# A helical minibinder against a chiton fatty acid-binding protein

The starting design is a 77-residue, three-helix minibinder set against the liver-like fatty acid-binding protein of Liolophura japonica. All structures and binding outcomes here come from computation, not experiment.

Target sequence: MDKFVGKWEQTATENMENYLKATDVPESDIKKALELLGSGLHETIEISGNDVTITESGNTSSNQQVKKGTLGQEVDFTYHSGQTCKLLFSLEGGDLVETTKGKHTTRVVRKVDGNTMTHLLTAGNVTATRTFKKP

Starting design: MTIEEMRERIREQRRRLEELAKSMGMSPEYRKEFEQILEYMENVVKSPISEEEAEEKFEEGEEEFEEKIEFFLRGLR

Co-folded model of the target and the binder:
Amino acid sequence: MDKFVGKWEQTATENMENYLKATDVPESDIKKALELLGSGLHETIEISGNDVTITESGNTSSNQQVKKGTLGQEVDFTYHSGQTCKLLFSLEGGDLVETTKGKHTTRVVRKVDGNTMTHLLTAGNVTATRTFKKP
Amino acid sequence: MTIEEMRERIREQRRRLEELAKSMGMSPEYRKEFEQILEYMENVVKSPISEEEAEEKFEEGEEEFEEKIEFFLRGLR
Repeated sequence: MDKFVGKWEQTATENMENYLKATDVPESDIKKALELLGSGLHETIEISGNDVTITESGNTSSNQQVKKGTLGQEVDFTYHSGQTCKLLFSLEGGDLVETTKGKHTTRVVRKVDGNTMTHLLTAGNVTATRTFKKP
Repeated sequence: MTIEEMRERIREQRRRLEELAKSMGMSPEYRKEFEQILEYMENVVKSPISEEEAEEKFEEGEEEFEEKIEFFLRGLR
């Protein structure tokens, strides 16, 4: 659990365009969404007992998204857009797994190896990768 | 930029907003924030002001609209 804690800087992505399409981002917004994913994203992970808080932030404006949950407990989560989903954090083989169930079912597997964290994102039959480093 | 070009850009941004809301879902409250920016831009094109002043205010509205789109897109993960 402690290996996930900290502030992580995104350094690479793979196949995110197809992931965004699989989650119904309109074609006209794909280019902008990819640009936002490629620019200075940070993820801060805080863990207290079984309570997980994950904050994603960028370089522009104070725009942040905060997801909070307790391991093994499904909770309601509302995106900034007002969209809602069921959010679940779990541990699977030492990996931190985030499952969301709303209009789409998505899964993010977080794996840490030293100072590198990898996200494996899945929506439908599409898999994408985000790579992070600890500064 | 002409007044008619400004009107065409407003129509384009309104179509963009409608597609985004339909495809991804959007709360009425969040949708209203976008609509307030579009209303500001519409009022600029109706104002009895110089074309130069209108263009400046319109571009400020466009910047605000784009920033809110970016906020929406960041929140989709």

The binder's first helix lies along the target's D24–P26 loop, and its R16 pairs with target D29. Binder S27 and Y30 meet the loop around target H80 and S81. The third helix crosses target K32, A33 and L36, ending in a tail whose R77 pairs with target E56 but also lies near the positive R130.

Each step changes the parent sequence, the best binder so far, and is judged against it.

## The first and third helices

Step 1, L20F+G25Q+F71L, is predicted to diminish binding. The model cannot place this variant reliably, so only the old contacts offer clues. Binder L20 rests on target P26 and F71 on target N63 and H80; enlarging one and shrinking the other may spoil both fits.

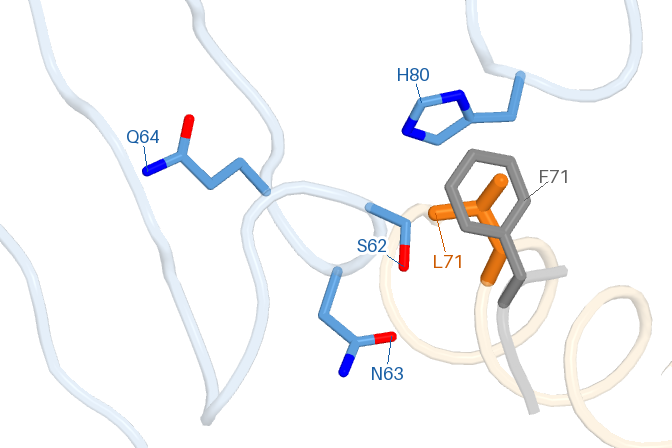
F71L near target N63 and H80, with the old side chain gray, the new one orange and target residues blue, as in all close-ups. Dashes in these pictures mark polar contacts in a single prediction; only those that persist from model to model count as bonds in the text.

With L20W+L73W+R77F, step 2 is less likely to bind, by the model, and its position is uncertain. Binder L73 normally nestles among target D29, K32, A33 and L36. Tryptophans may crowd this site and target P26, while phenylalanine cannot pair with target E56.

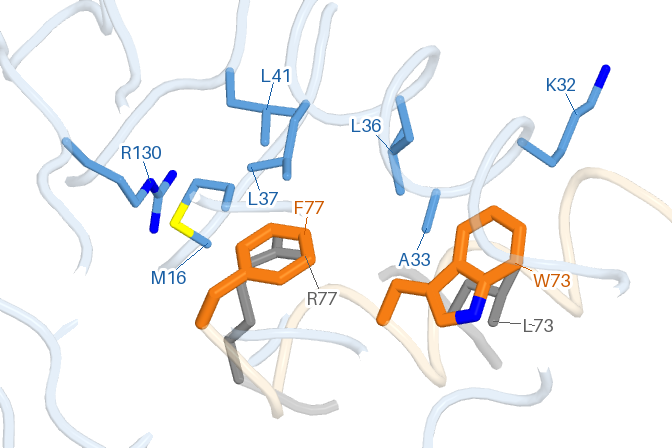
R77F and L73W with target M16, A33, L36 and R130.

In step 3, Y30L+L73N+R77V is predicted to destabilize the complex. No dependable arrangement emerges. The changes remove a ring from target H80 and S81, put a polar amide against target A33 and L36, and give up the bridge to target E56; any could matter.

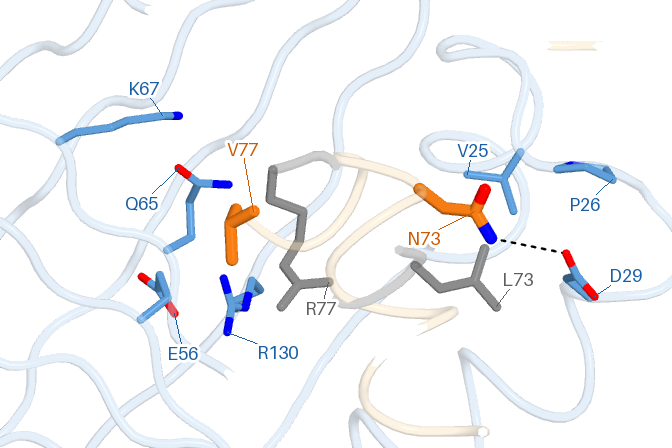
R77V and L73N with target V25, D29, E56 and R130.

## The loop after the first helix, and its neighbors

Step 4, S23A+S27L, leaves predicted binding about the same, and the parent sequence stays. The binder loses hydrogen bonds to the backbone of target D24 and S81, but its own backbone still bonds to target K103 and S81. The serine hydroxyls seem dispensable, though new backbone bonds to target Q65 and Q83 may compensate.

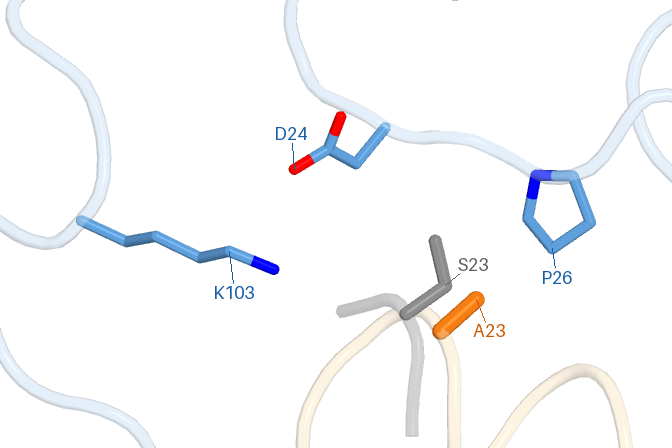
S23A with target D24, P26 and K103.

G25D+S27Y+E66Q, step 5, is predicted to diminish binding. Its placement is unresolved. Neutral glutamine cannot keep binder E66's salt bridge to target K32, and replacing glycine may strain the binder loop beside target S81 and Q83.

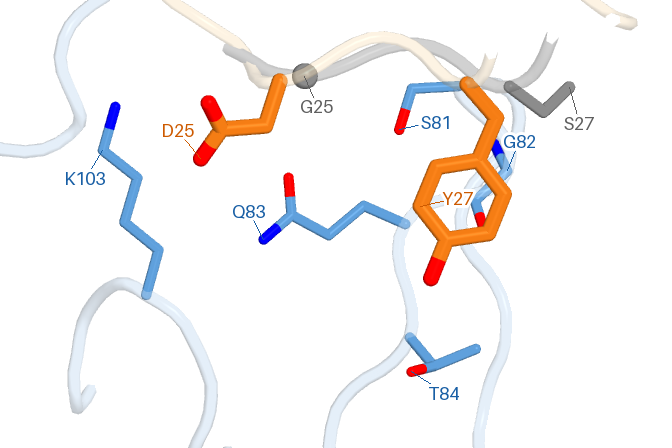
S27Y and G25D with target S81, G82 and Q83.

Step 6 makes Y30F+L76M, which is predicted to boost binding and becomes the parent sequence. Binder F30 keeps the tyrosine's contacts with target H80 and S81 without a hydroxyl. Binder L76 only grazed target V25, Y79 and Q83, whereas M76 settles against Y79. Flexible, sulfur-bearing methionine suits an aromatic neighbor, though the two changes are not tested separately.

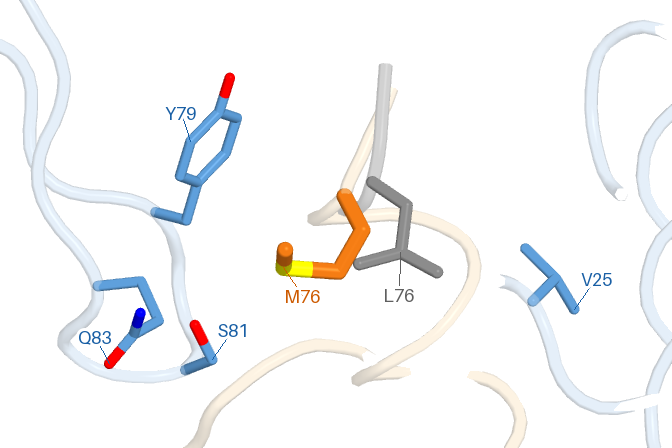
L76M with target V25, Y79 and Q83.

## The tail and the first helix

S23Y+M26Y+M76W, in step 7, is much less likely to bind, by the model, which finds no convincing placement. Three large, rigid rings may be too much for the space around target D24, Y79 and S81.

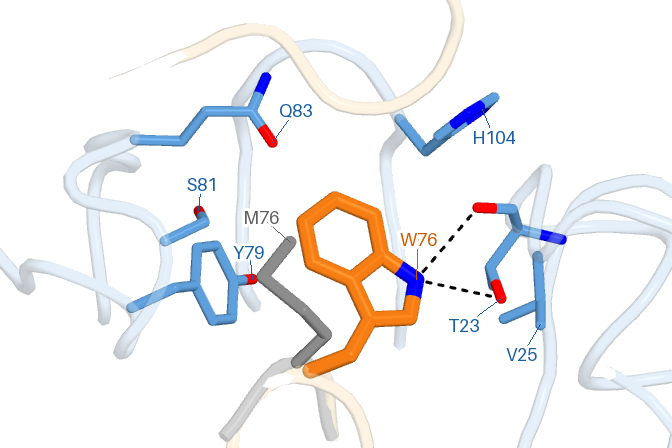
M76W with target V25, Y79 and Q83.

Step 8, E19Q+G75A+R77K, is predicted to destabilize the complex greatly. Its geometry is uncertain, and the changes look mild. Binder G75, however, bonds to target Q65 through its backbone, perhaps in a shape that only glycine adopts easily. Lysine also offers target E56 fewer hydrogen-bonding options than arginine.

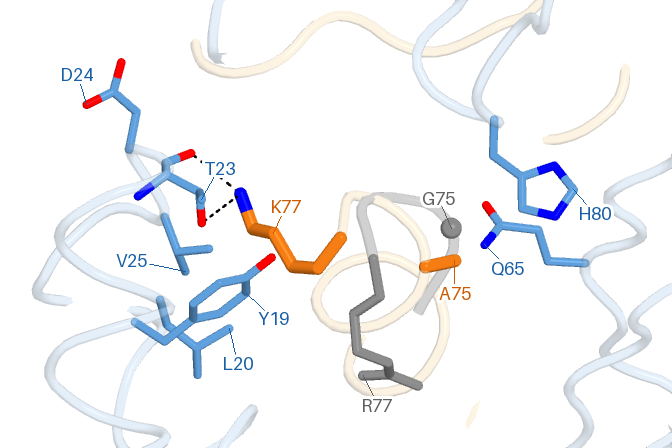
R77K and G75A with target Y19, Q65 and H80.

In step 9, E12Y+E19A+R74L is predicted to boost binding greatly and is carried forward. Binder Y12 only brushes target S28, and A19 retains the contact with target P26. Where binder R74 met target L36, leucine also reaches target G58 and N59, plausibly fitting this uncharged patch better. Elsewhere, binder L20 gains contact with target D29, and binder E70 and R77 gain hydrogen bonds to target N59 and S57. Removing two glutamates might also ease the approach to the acidic target D24 and D29.

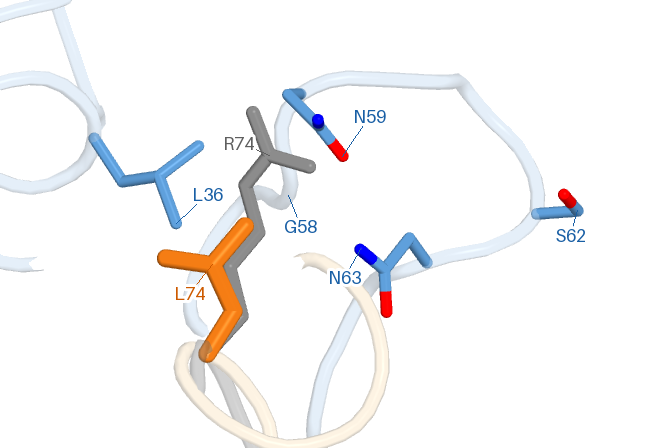
R74L with target L36, G58 and N59.

## The third helix across the target's helix

Step 10, L73W+L74K+R77L, is predicted to diminish binding sharply. Binder W73 gains target V25 but loses K32. Binder K74 leaves target G58 and N59 and brings a charge toward the nonpolar L36 and L41. Binder L77 reaches target M16, L37 and R130 but forfeits the bridge to E56. The added hydrophobic contacts apparently do not make up for the losses.

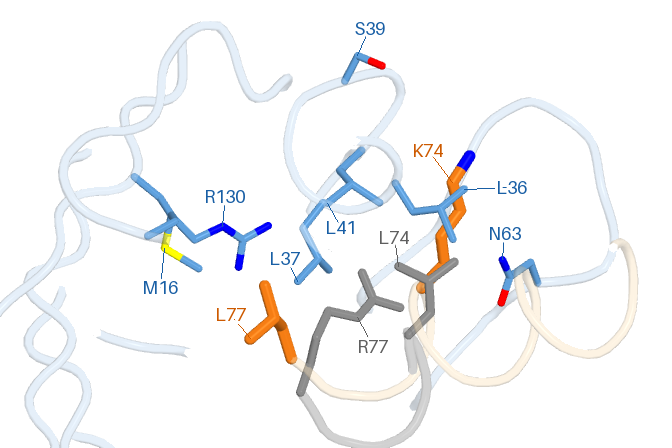
R77L and L74K with target M16, L36, L37 and L41.

With A19V+E66Y+F71M, step 11 is far less likely to bind, by the model. Binder V19 still touches target P26, but Y66 merely skims target K32 where glutamate formed a salt bridge. Binder M71 holds target H80 and loses N63. The missing charge pair and flat ring are both plausible causes.

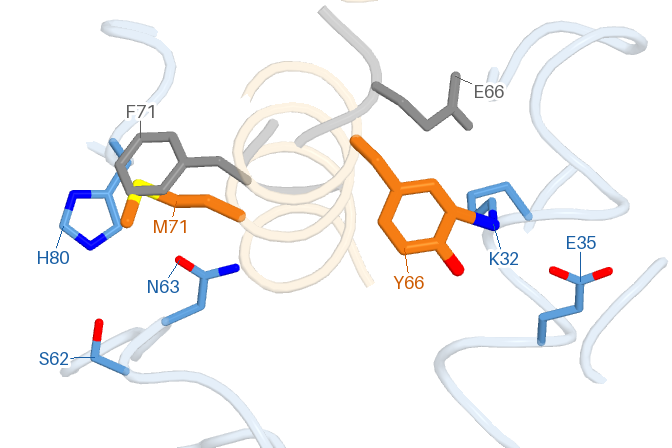
F71M and E66Y with target K32, N63 and H80.

R31K+L73F, step 12, is predicted to destabilize the complex. Binder position 31 has no lasting target contact either way, which points toward position 73, although an effect within the binder remains possible. Phenylalanine there gains target V25 but loses K32 and L36, suggesting that a ring fits this helix surface less well than leucine.

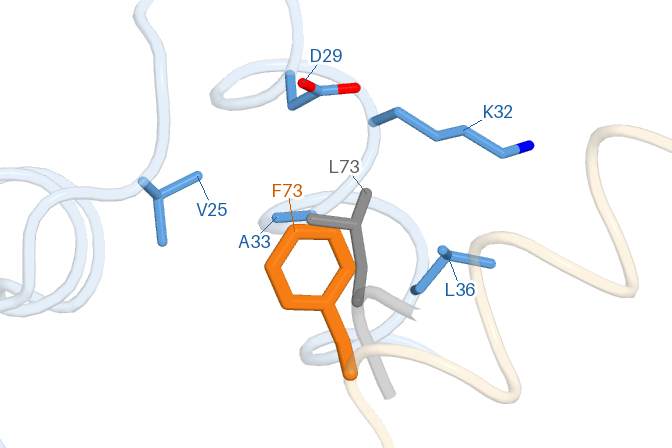
L73F with target V25, K32, A33 and L36.

## Around target D29, K32 and L36

Step 13, L20K+E70R, is predicted to diminish binding substantially. Binder K20 forms a salt bridge with target D29 but leaves P26, and binder R70 pairs with target E35 instead of K32. The whole binder shifts: its R16 loses target D29 and ends up near the like-charged K32. New salt bridges can evidently come at the expense of existing ones.

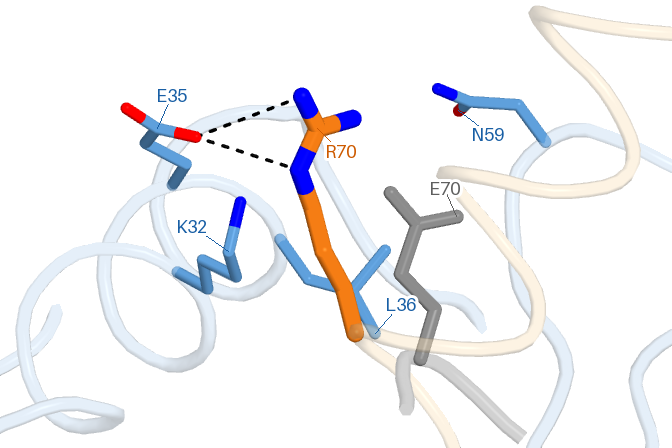
E70R with target K32, E35, L36 and N59.

In step 14, L20H+S23L+L74F is predicted to destabilize the complex severely. Binder H20 adds a hydrogen bond to target D29, while L23 trades one to target D24 for contact with P26. Binder F74 leaves target L36 and N59 and spreads over target L41, E56–G58, N63 and Q64. Binder F30 loses target H80 and binder F71 loses target N63, so the larger ring may be displacing its neighbors.

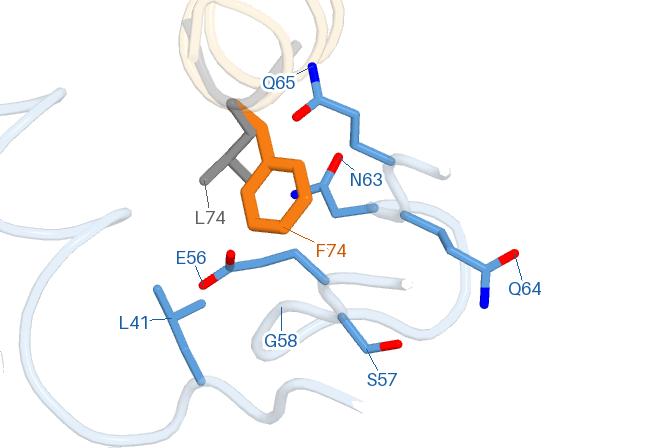
L74F with target L41, E56, G58 and N63.

F30Y+E70N+L74H, step 15, is much less likely to bind, by the model, and cannot be positioned with confidence. Tyrosine at binder position 30 was tolerated in the starting design, so suspicion falls more on the other changes. Asparagine cannot form a salt bridge with target K32, and histidine is a polar substitute for leucine beside target L36.

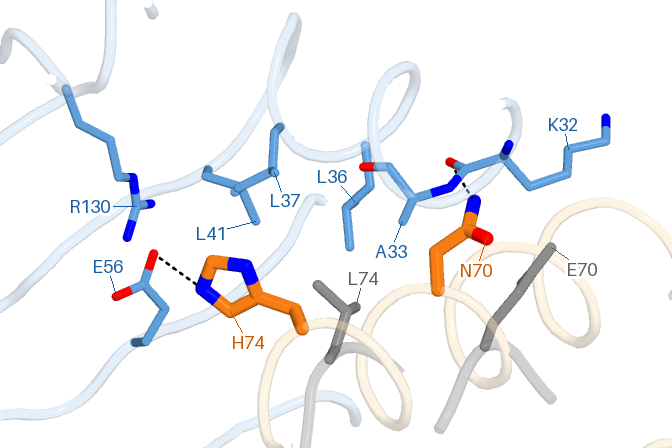
L74H and E70N with target K32, L36 and L41.

## The ends of the first and third helices

Step 16, S23H+L73E+G75V, is predicted to diminish binding heavily. No reliable structure results. Glutamate at binder position 73 would face the acidic target D29 and nonpolar A33, and branched valine may distort the tail near target Q65.

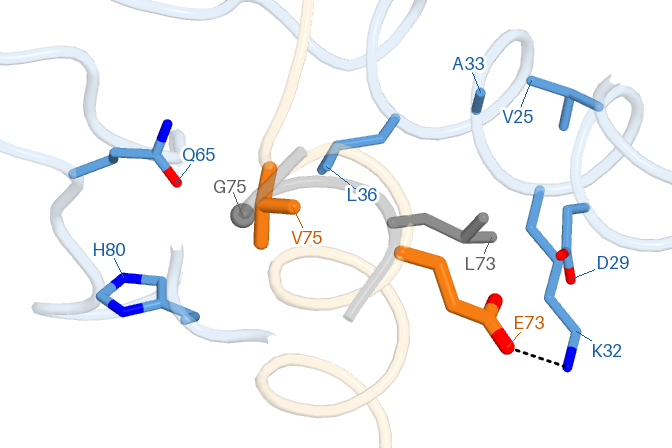
L73E and G75V with target D29, A33, L36 and Q65.

Step 17, S23Q+I69V+R77A, is predicted to stabilize the complex and is kept. Binder Q23 preserves the hydrogen bonds to target D24 and K103 and adds contact with P26, while V69 only grazes target D29 and K32. Binder A77 gives up the bridge to target E56 and several hydrogen bonds, but no longer sets a positive charge beside target R130, to which its backbone now bonds. Binder L74 gains target E56, S57 and Q64. Charge relief alone is an incomplete explanation, since variants with F, V or L at position 77 fared worse; small size may matter, or the accompanying changes may decide.

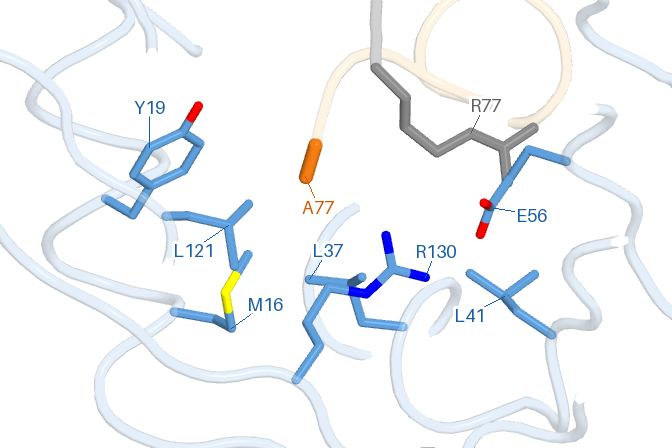
R77A with target E56, L121 and R130.

## What this target wants from a binder

The best design comes from step 17 and is predicted to bind far better than the start, with a confidently modelled interface. It carries E12Y+E19A+S23Q+Y30F+I69V+R74L+L76M+R77A.

Final design: MTIEEMRERIRYQRRRLEALAKQMGMSPEFRKEFEQILEYMENVVKSPISEEEAEEKFEEGEEEFEEKVEFFLLGMA

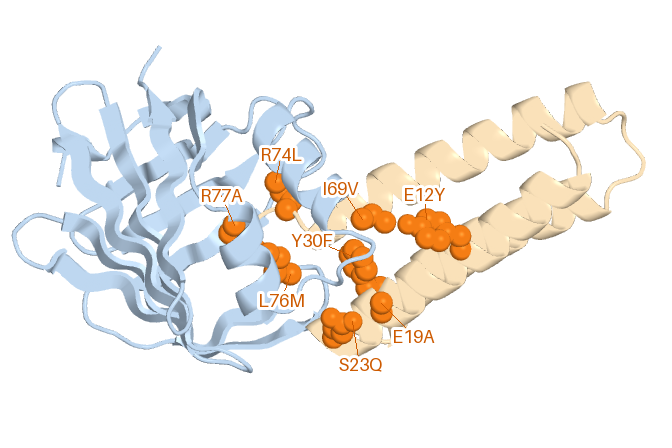
The final complex, with the target pale blue, the binder pale orange and side chains that differ from the start as orange spheres.

Because changes came in groups, preferences at single positions are inferences. On the binder's first helix, the predictions favor A19, L20 and M24 against target P26, Q23 bonding to target D24, and R16 paired with target D29. Along the target's Y79–Q83 stretch, they favor rings at binder positions 30, 71 and 72, methionine at 76, and a backbone bond from position 27 to target S81.

On the third helix and tail, they favor glutamates at 66 and 70 facing target K32, leucine at 73 against target A33, leucine at 74 near target E56 and N63, and a small, neutral alanine at 77 beside target R130.

The predictions argue against rings or charges in place of the binder's leucines at 20, 73 and 74, against giving up either glutamate facing target K32, and against replacing binder G25 or G75. Moderate side chains that preserve the existing fit tend to fare better than bulk added for extra contact.